# Fitting a nanobody to SdhE

This site on SdhE, an FAD assembly factor from an unclassified Sandarakinorhabdus, posed a mixed chemical problem. Its helices and loop set aromatic rings among positively charged arginines, so a binder had to cover greasy surfaces while accommodating charges that prefer water. All structures and binding outcomes here were computational estimates, and none was measured.

Target sequence: MSHDHRLRRLNFRAWHRGTKEADLLIGGFATRYAAGWNDAELRWFEAILDEQDVDVMGWAFGTIAVPPAFQGPLMDDLKKLDYVAVAMR

Starting nanobody: QVQLQESGGGLVQAGGSLRLSCAASGTTLSNYDMGWYRQAPGKQREWVAGIDTDGNTAYADFVKGRFTISRDNAKNTVFLQMNSLKPEDTAVYYCNRLTVYSSEPDGPWGKGTQVTVSS

Predicted complex (target, then binder):
Amino acid sequence: MSHDHRLRRLNFRAWHRGTKEADLLIGGFATRYAAGWNDAELRWFEAILDEQDVDVMGWAFGTIAVPPAFQGPLMDDLKKLDYVAVAMR
Amino acid sequence: QVQLQESGGGLVQAGGSLRLSCAASGTTLSNYDMGWYRQAPGKQREWVAGIDTDGNTAYADFVKGRFTISRDNAKNTVFLQMNSLKPEDTAVYYCNRLTVYSSEPDGPWGKGTQVTVSS
Repeated sequence: MSHDHRLRRLNFRAWHRGTKEADLLIGGFATRYAAGWNDAELRWFEAILDEQDVDVMGWAFGTIAVPPAFQGPLMDDLKKLDYVAVAMR
Repeated sequence: QVQLQESGGGLVQAGGSLRLSCAASGTTLSNYDMGWYRQAPGKQREWVAGIDTDGNTAYADFVKGRFTISRDNAKNTVFLQMNSLKPEDTAVYYCNRLTVYSSEPDGPWGKGTQVTVSS
């Protein structure tokens, strides 16, 4: 699978979560950051996409503790939430 | 140039089923992620289901487990199987091409097909 195909598929998954709120947060994050990710960063996000949206959003908002497996600089970026305002534009 | 023709709607009792079709001309649907949308009177159009170019599917929470999107690329057609219909599903249903980097559809809307679910 080419890098471009992998990005296309993850953007589809990120933008079609099933609620508008999850779409904007998870999809908006992917639109903002994913083009620059290496393979390890892509694997991190693909694992995020396998999690429940309520958990991912709770991690991003800081209302649920982030599991150690997901901690790191990409989670720090997710918590910025500045990409949500752009996605809503 | 691009034309999308929705069909298969109708009047059905609650708990019933319908199968919607979306046929296209002026575009090759196999190149696009495709989606179904619906609009009830007085409401904004909302995304219902999507299918990517590899056949992976996604659904809005309010239809999960009841609706199935599929595609037949040889016929340039997308389908929506709608089971366990509820009165809340009453709407005009539309198909469209999905954009890659947003939830926005890509292109003009067809006329849609009316689905009416009676209690």

Numbering ran sequentially along each chain, without an antibody scheme. Initially, the nanobody's D33 formed a salt bridge with target R8, and its D54 hydrogen-bonded to target H5. Its W47, A58 and L98 lay against target H16, while its CDR3 loop reached target W15. Every change below was to the nanobody, and each round was built on and compared with the best design so far.

Round 1. D33R and Y101R ranked far worse. In CDR1, D33 had paired with target R8 and touched F12, while Y101 in CDR3 had met target N11 and T31. The variant could not be placed reliably, but putting arginine beside R8 plausibly turned attraction into repulsion.

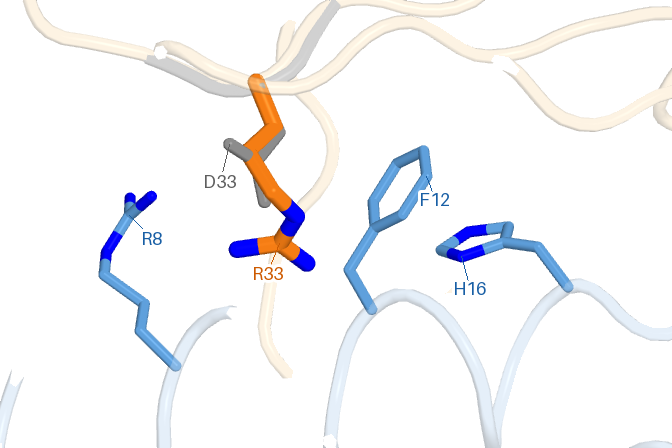
D33R is overlaid on the earlier pose near target R8, F12 and H16, with the old side chain gray, the new one orange and target residues blue. Each close-up shows one of several predicted models, with close polar atoms joined by dashes; the description keeps to bonds found in a majority of the models.

Round 2. G50Y and D54E, both in CDR2, were strongly disfavored, leaving no dependable pose. G50 had just grazed target F12, perhaps with too little room for a ring. Glutamate kept D54's charge, but its extra length may have disturbed the hydrogen bond to target H5.

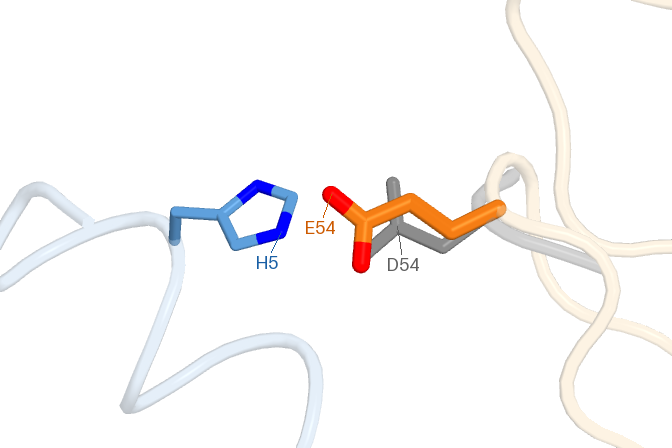
D54E is overlaid on the earlier pose beside target H5.

Round 3. The calculation strongly disfavored D33L, D52N and Y101H. Together they removed two negative charges from residues touching target F12, including R8's partner, and shrank the ring beside target N11. Lost charge pairing was a plausible cause, though no trustworthy complex emerged.

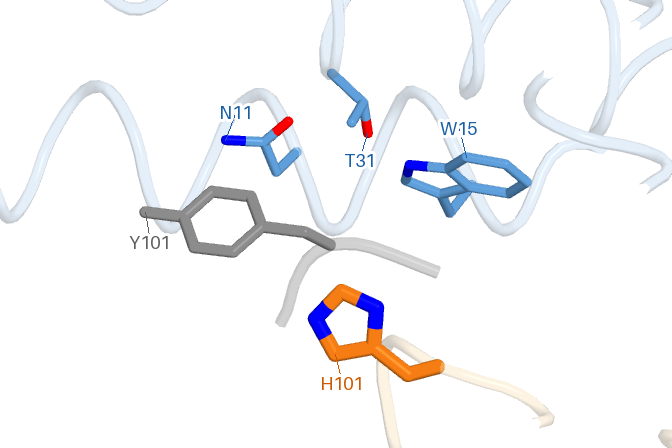
Y101H is superimposed on the earlier pose near target N11, W15 and T31.

Round 4. S102R and S103V, in CDR3, ranked worse. R102 traded a slight touch on target W15 for a salt bridge with target D23, while V103 lost serine's contact with W15. Despite other gains, the nanobody also lost contacts with target R8, N11 and F12, which may have outweighed the new bridge.

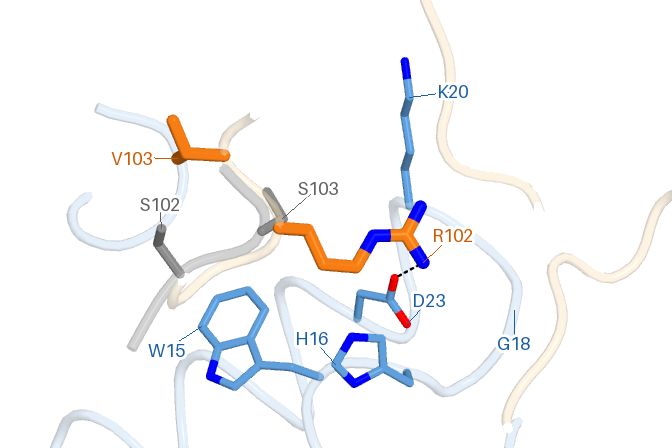
S102R and S103V appear near target W15, K20 and D23, with the old binder laid onto the new pose.

Round 5. D54K and S102M were predicted to impair binding severely, and the binding position became uncertain. Lysine replaced target H5's hydrogen-bond partner with a positive charge near an arginine-rich helix. Methionine added bulk where serine had only brushed target W15.

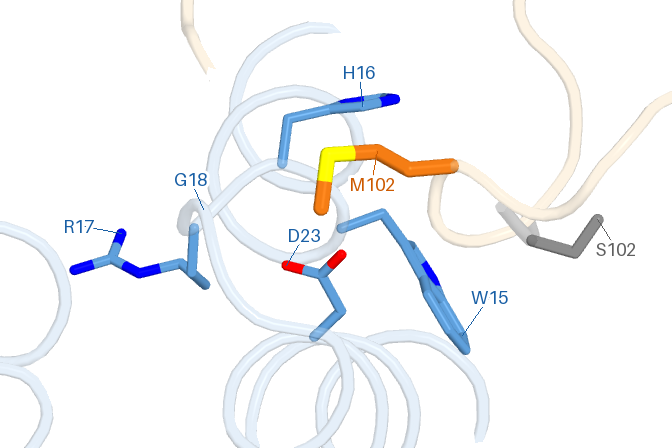
S102M is overlaid on the earlier pose near target W15, H16 and D23.

Round 6. D52Y, Y59M and Y101S ranked much lower. In CDR2, D52 had rested on target F12 and Y59 had skimmed target G18. Tyrosine at 52 may have crowded F12, while serine removed the ring that met target N11. With no reliable pose, the cause remained open.

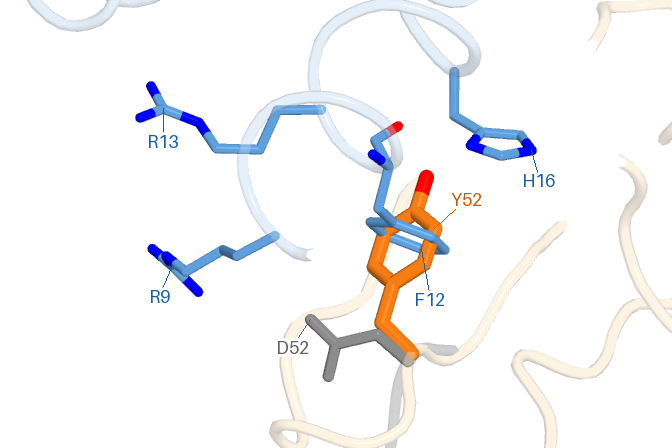
D52Y is superimposed on the earlier pose near target R9, F12 and H16.

Round 7. G50R and S102R were predicted to be highly deleterious. Two small residues lightly touching target F12 and W15 became long and positive, and no convincing complex formed. R102 had still allowed a pose in round 4, which cast suspicion on R50.

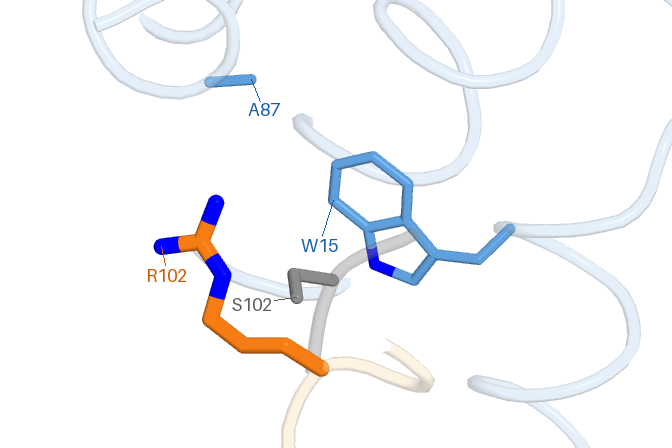
S102R is overlaid on the earlier pose near target W15 and A87.

Round 8. G50A and V100S ranked better and were carried forward. Alanine's methyl group settled against target F12 and H16, apparently filling space that glycine had left empty. In CDR3, S100 kept valine's contact with target R8, and neighboring Y101 gained contacts with target D4, L7 and R8. The D33 salt bridge dropped out of this model.

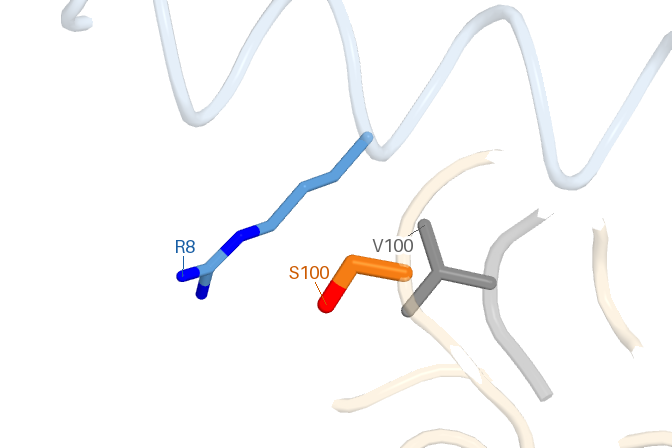
V100S is shown beside target R8.

Round 9. A50L and Y59Q were heavily disfavored and gave no credible pose. Leucine may have overfilled the space that alanine occupied against target F12 and H16, although glutamine also removed the ring near target G18.

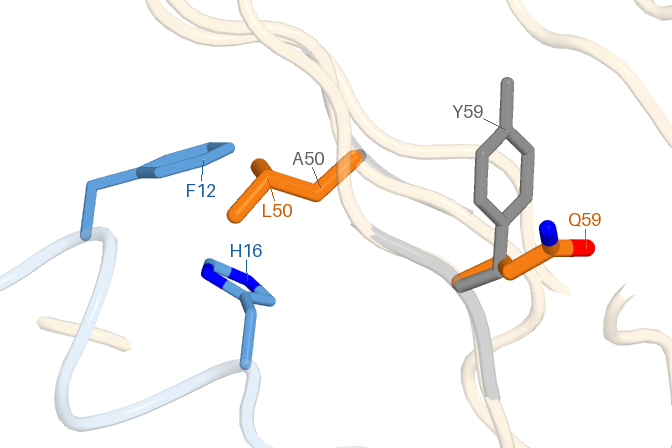
A50L and Y59Q are overlaid on the earlier pose with target F12 and H16.

Round 10. D52R and S103T ranked far worse. In the best design so far, D52 formed a salt bridge with target R9, so arginine likely brought like charges together. Threonine added a branch where S103 met target W15. The new contacts could not be determined.

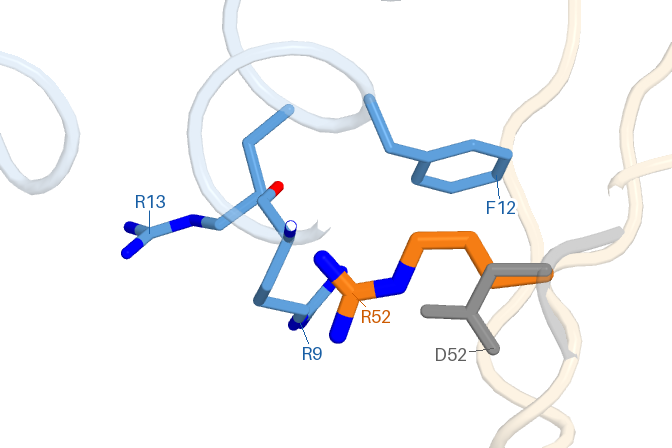
D52R is superimposed on the earlier pose near target R9, F12 and R13.

Round 11. A50G, S102G and S103G were predicted to weaken binding greatly, leaving the pose unresolved. They stripped away the methyl against target F12 and H16 and both serine side chains near target W15. Lost packing or a looser loop could have been responsible.

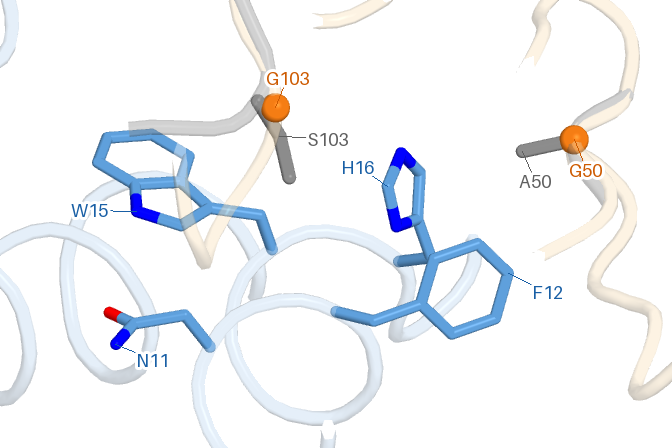
S103G and A50G are overlaid on the earlier pose near target F12, W15 and H16.

Round 12. T53I and S102G were favored by the calculation, giving a new best design so far. In CDR2, threonine had made no lasting contact, whereas isoleucine lay against target R8, whose hydrocarbon stem can suit a greasy neighbor. G102 still brushed target W15. The backbone of nanobody N31 gained a hydrogen bond to R8, while S100 and Y101 lost touch with that arginine.

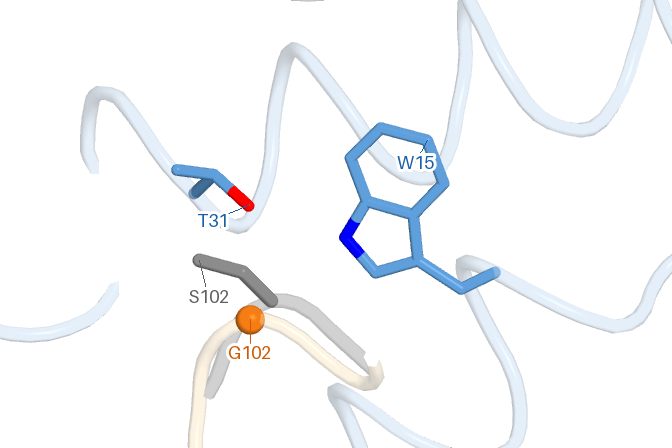
S102G is shown near target W15 and T31.

Round 13. D52R, Y59N and S103R ranked much worse, with no reliable placement. Arginine again replaced the acid beside target F12, and asparagine replaced the ring near target G18. S103 had hydrogen-bonded to the backbone of target N11 and touched W15, a fit that a long side chain might have spoiled.

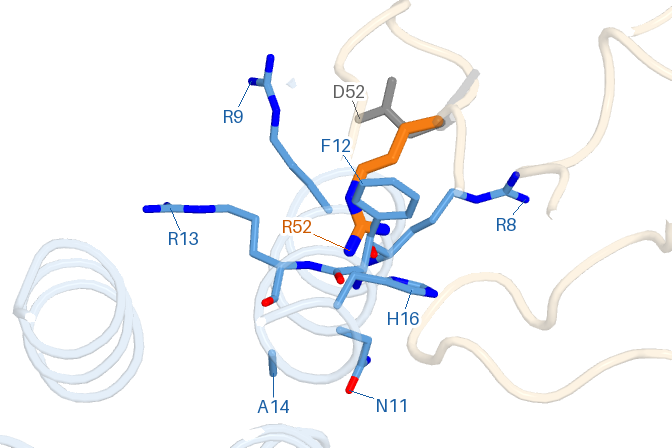
D52R is overlaid on the earlier pose near target R8, R9 and F12.

Round 14. L98I, Y101G and S103G, all in CDR3, were predicted to improve binding and were kept. Isoleucine rested more fully on target H16 than leucine had. The glycines gave up hydrogen bonds to target D4 and N11 and made only light contacts around W15, so the contact changes did not readily explain the gain. With glycine now accepted at both 102 and 103, A50G became the likelier culprit in round 11.

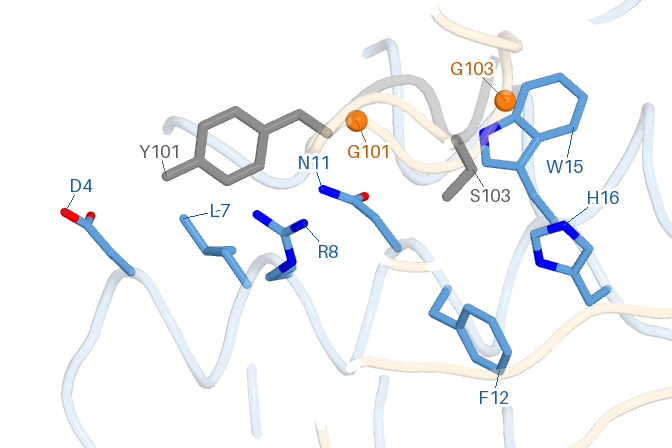
Y101G and S103G are shown near target D4, L7, N11 and W15.

Round 15. D33G and Y59T were strongly disfavored. D33, by now paired with target R8 again, lost both its charge and the side chain touching F12. Threonine shortened the residue near target G18. The pose was uncertain, but the lost salt bridge seemed the larger sacrifice.

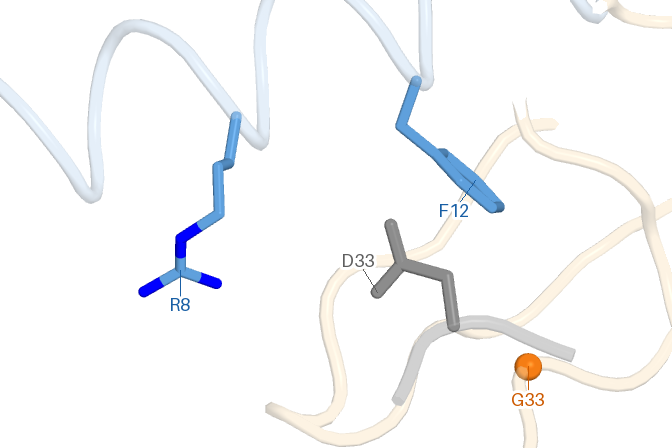
D33G is shown with target R8 and F12.

Round 16. A50Y, G102F and G103L ranked far lower and could not be placed dependably. Tyrosine replaced the methyl against target F12 and H16, and two bulky groups replaced glycines skimming target W15. Crowding at either spot was plausible.

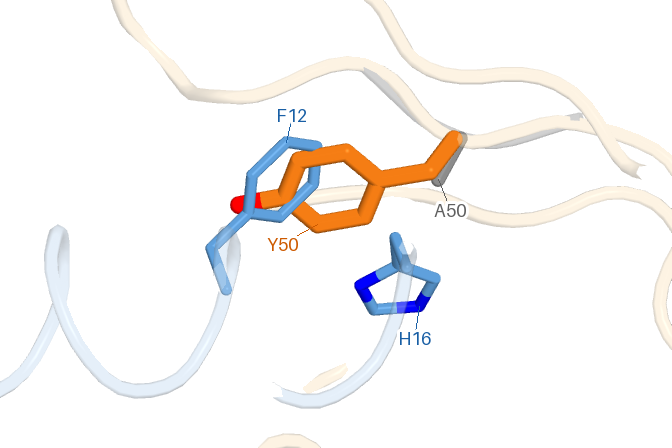
A50Y is superimposed on the earlier pose beside target F12 and H16.

Round 17. Y32I and G102D were predicted to be very deleterious. In CDR1, isoleucine lost tyrosine's light touch on target R8, and nanobody N31 lost its hydrogen bond there. D102 gained a backbone hydrogen bond to target W15 and contact with target T31, but its charge found no salt-bridge partner. The weakened hold on R8 may have mattered more than those gains.

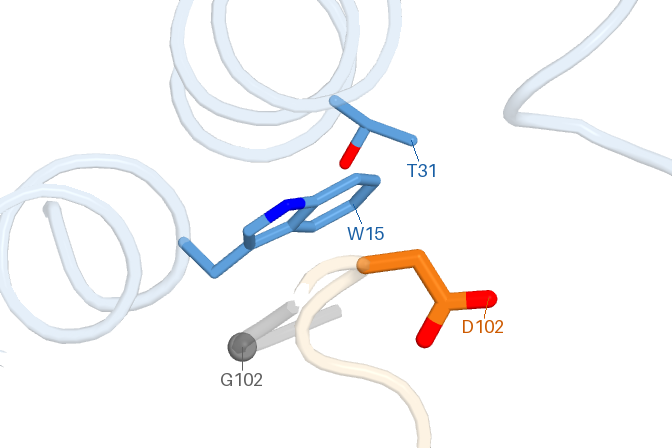
G102D appears near target W15 and T31, with the old binder laid onto the new pose.

Round 18. The calculation heavily disfavored D52L and Y59W, finding no secure pose. Leucine might have suited target F12 but could not keep D52's salt bridge with target R9. Tryptophan enlarged a residue that had scarcely reached target G18.

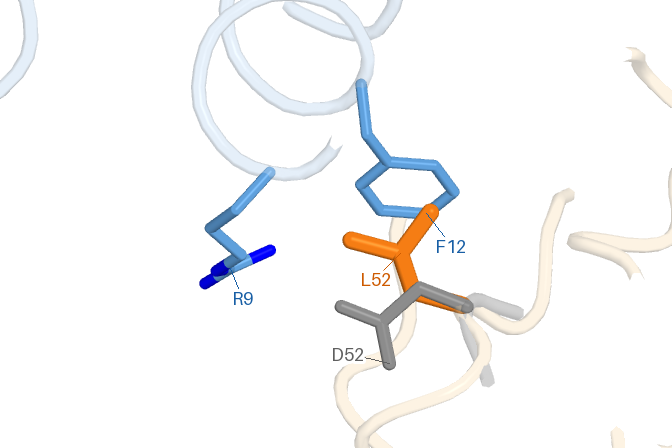
D52L is overlaid on the earlier pose beside target R9 and F12.

The best design overall came from round 14 and carried G50A, T53I, L98I, V100S, Y101G, S102G and S103G. It ranked far better than the start, with a confidently predicted interface.

Final nanobody: QVQLQESGGGLVQAGGSLRLSCAASGTTLSNYDMGWYRQAPGKQREWVAAIDIDGNTAYADFVKGRFTISRDNAKNTVFLQMNSLKPEDTAVYYCNRITSGGGEPDGPWGKGTQVTVSS

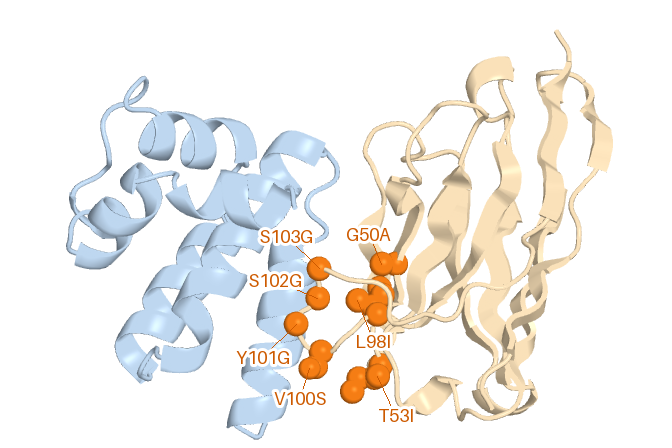
The final complex shows the target in pale blue, the binder in pale orange and the changed side chains as orange spheres.

Because changes always came in groups, the preferences at individual positions remained inferences. The predictions favored a binder with aspartates at 33 and 52, pairing with target R8 and R9 while touching F12, and at 54, hydrogen-bonding to target H5. They favored compact nonpolar packing: alanine at 50 against target F12 and H16, isoleucine at 53 against R8, and isoleucine at 98 against H16. The framework contributed too, with nanobody W47 on target H16 and G18, and nanobody D61 making a backbone hydrogen bond to G18. Near target W15, small CDR3 residues were favored. The changes to avoid, by these predictions, were replacing the three aspartates, exceeding alanine's size at 50, adding bulk or charge at 102 and 103, and possibly replacing Y59, which was only ever altered in disfavored variants.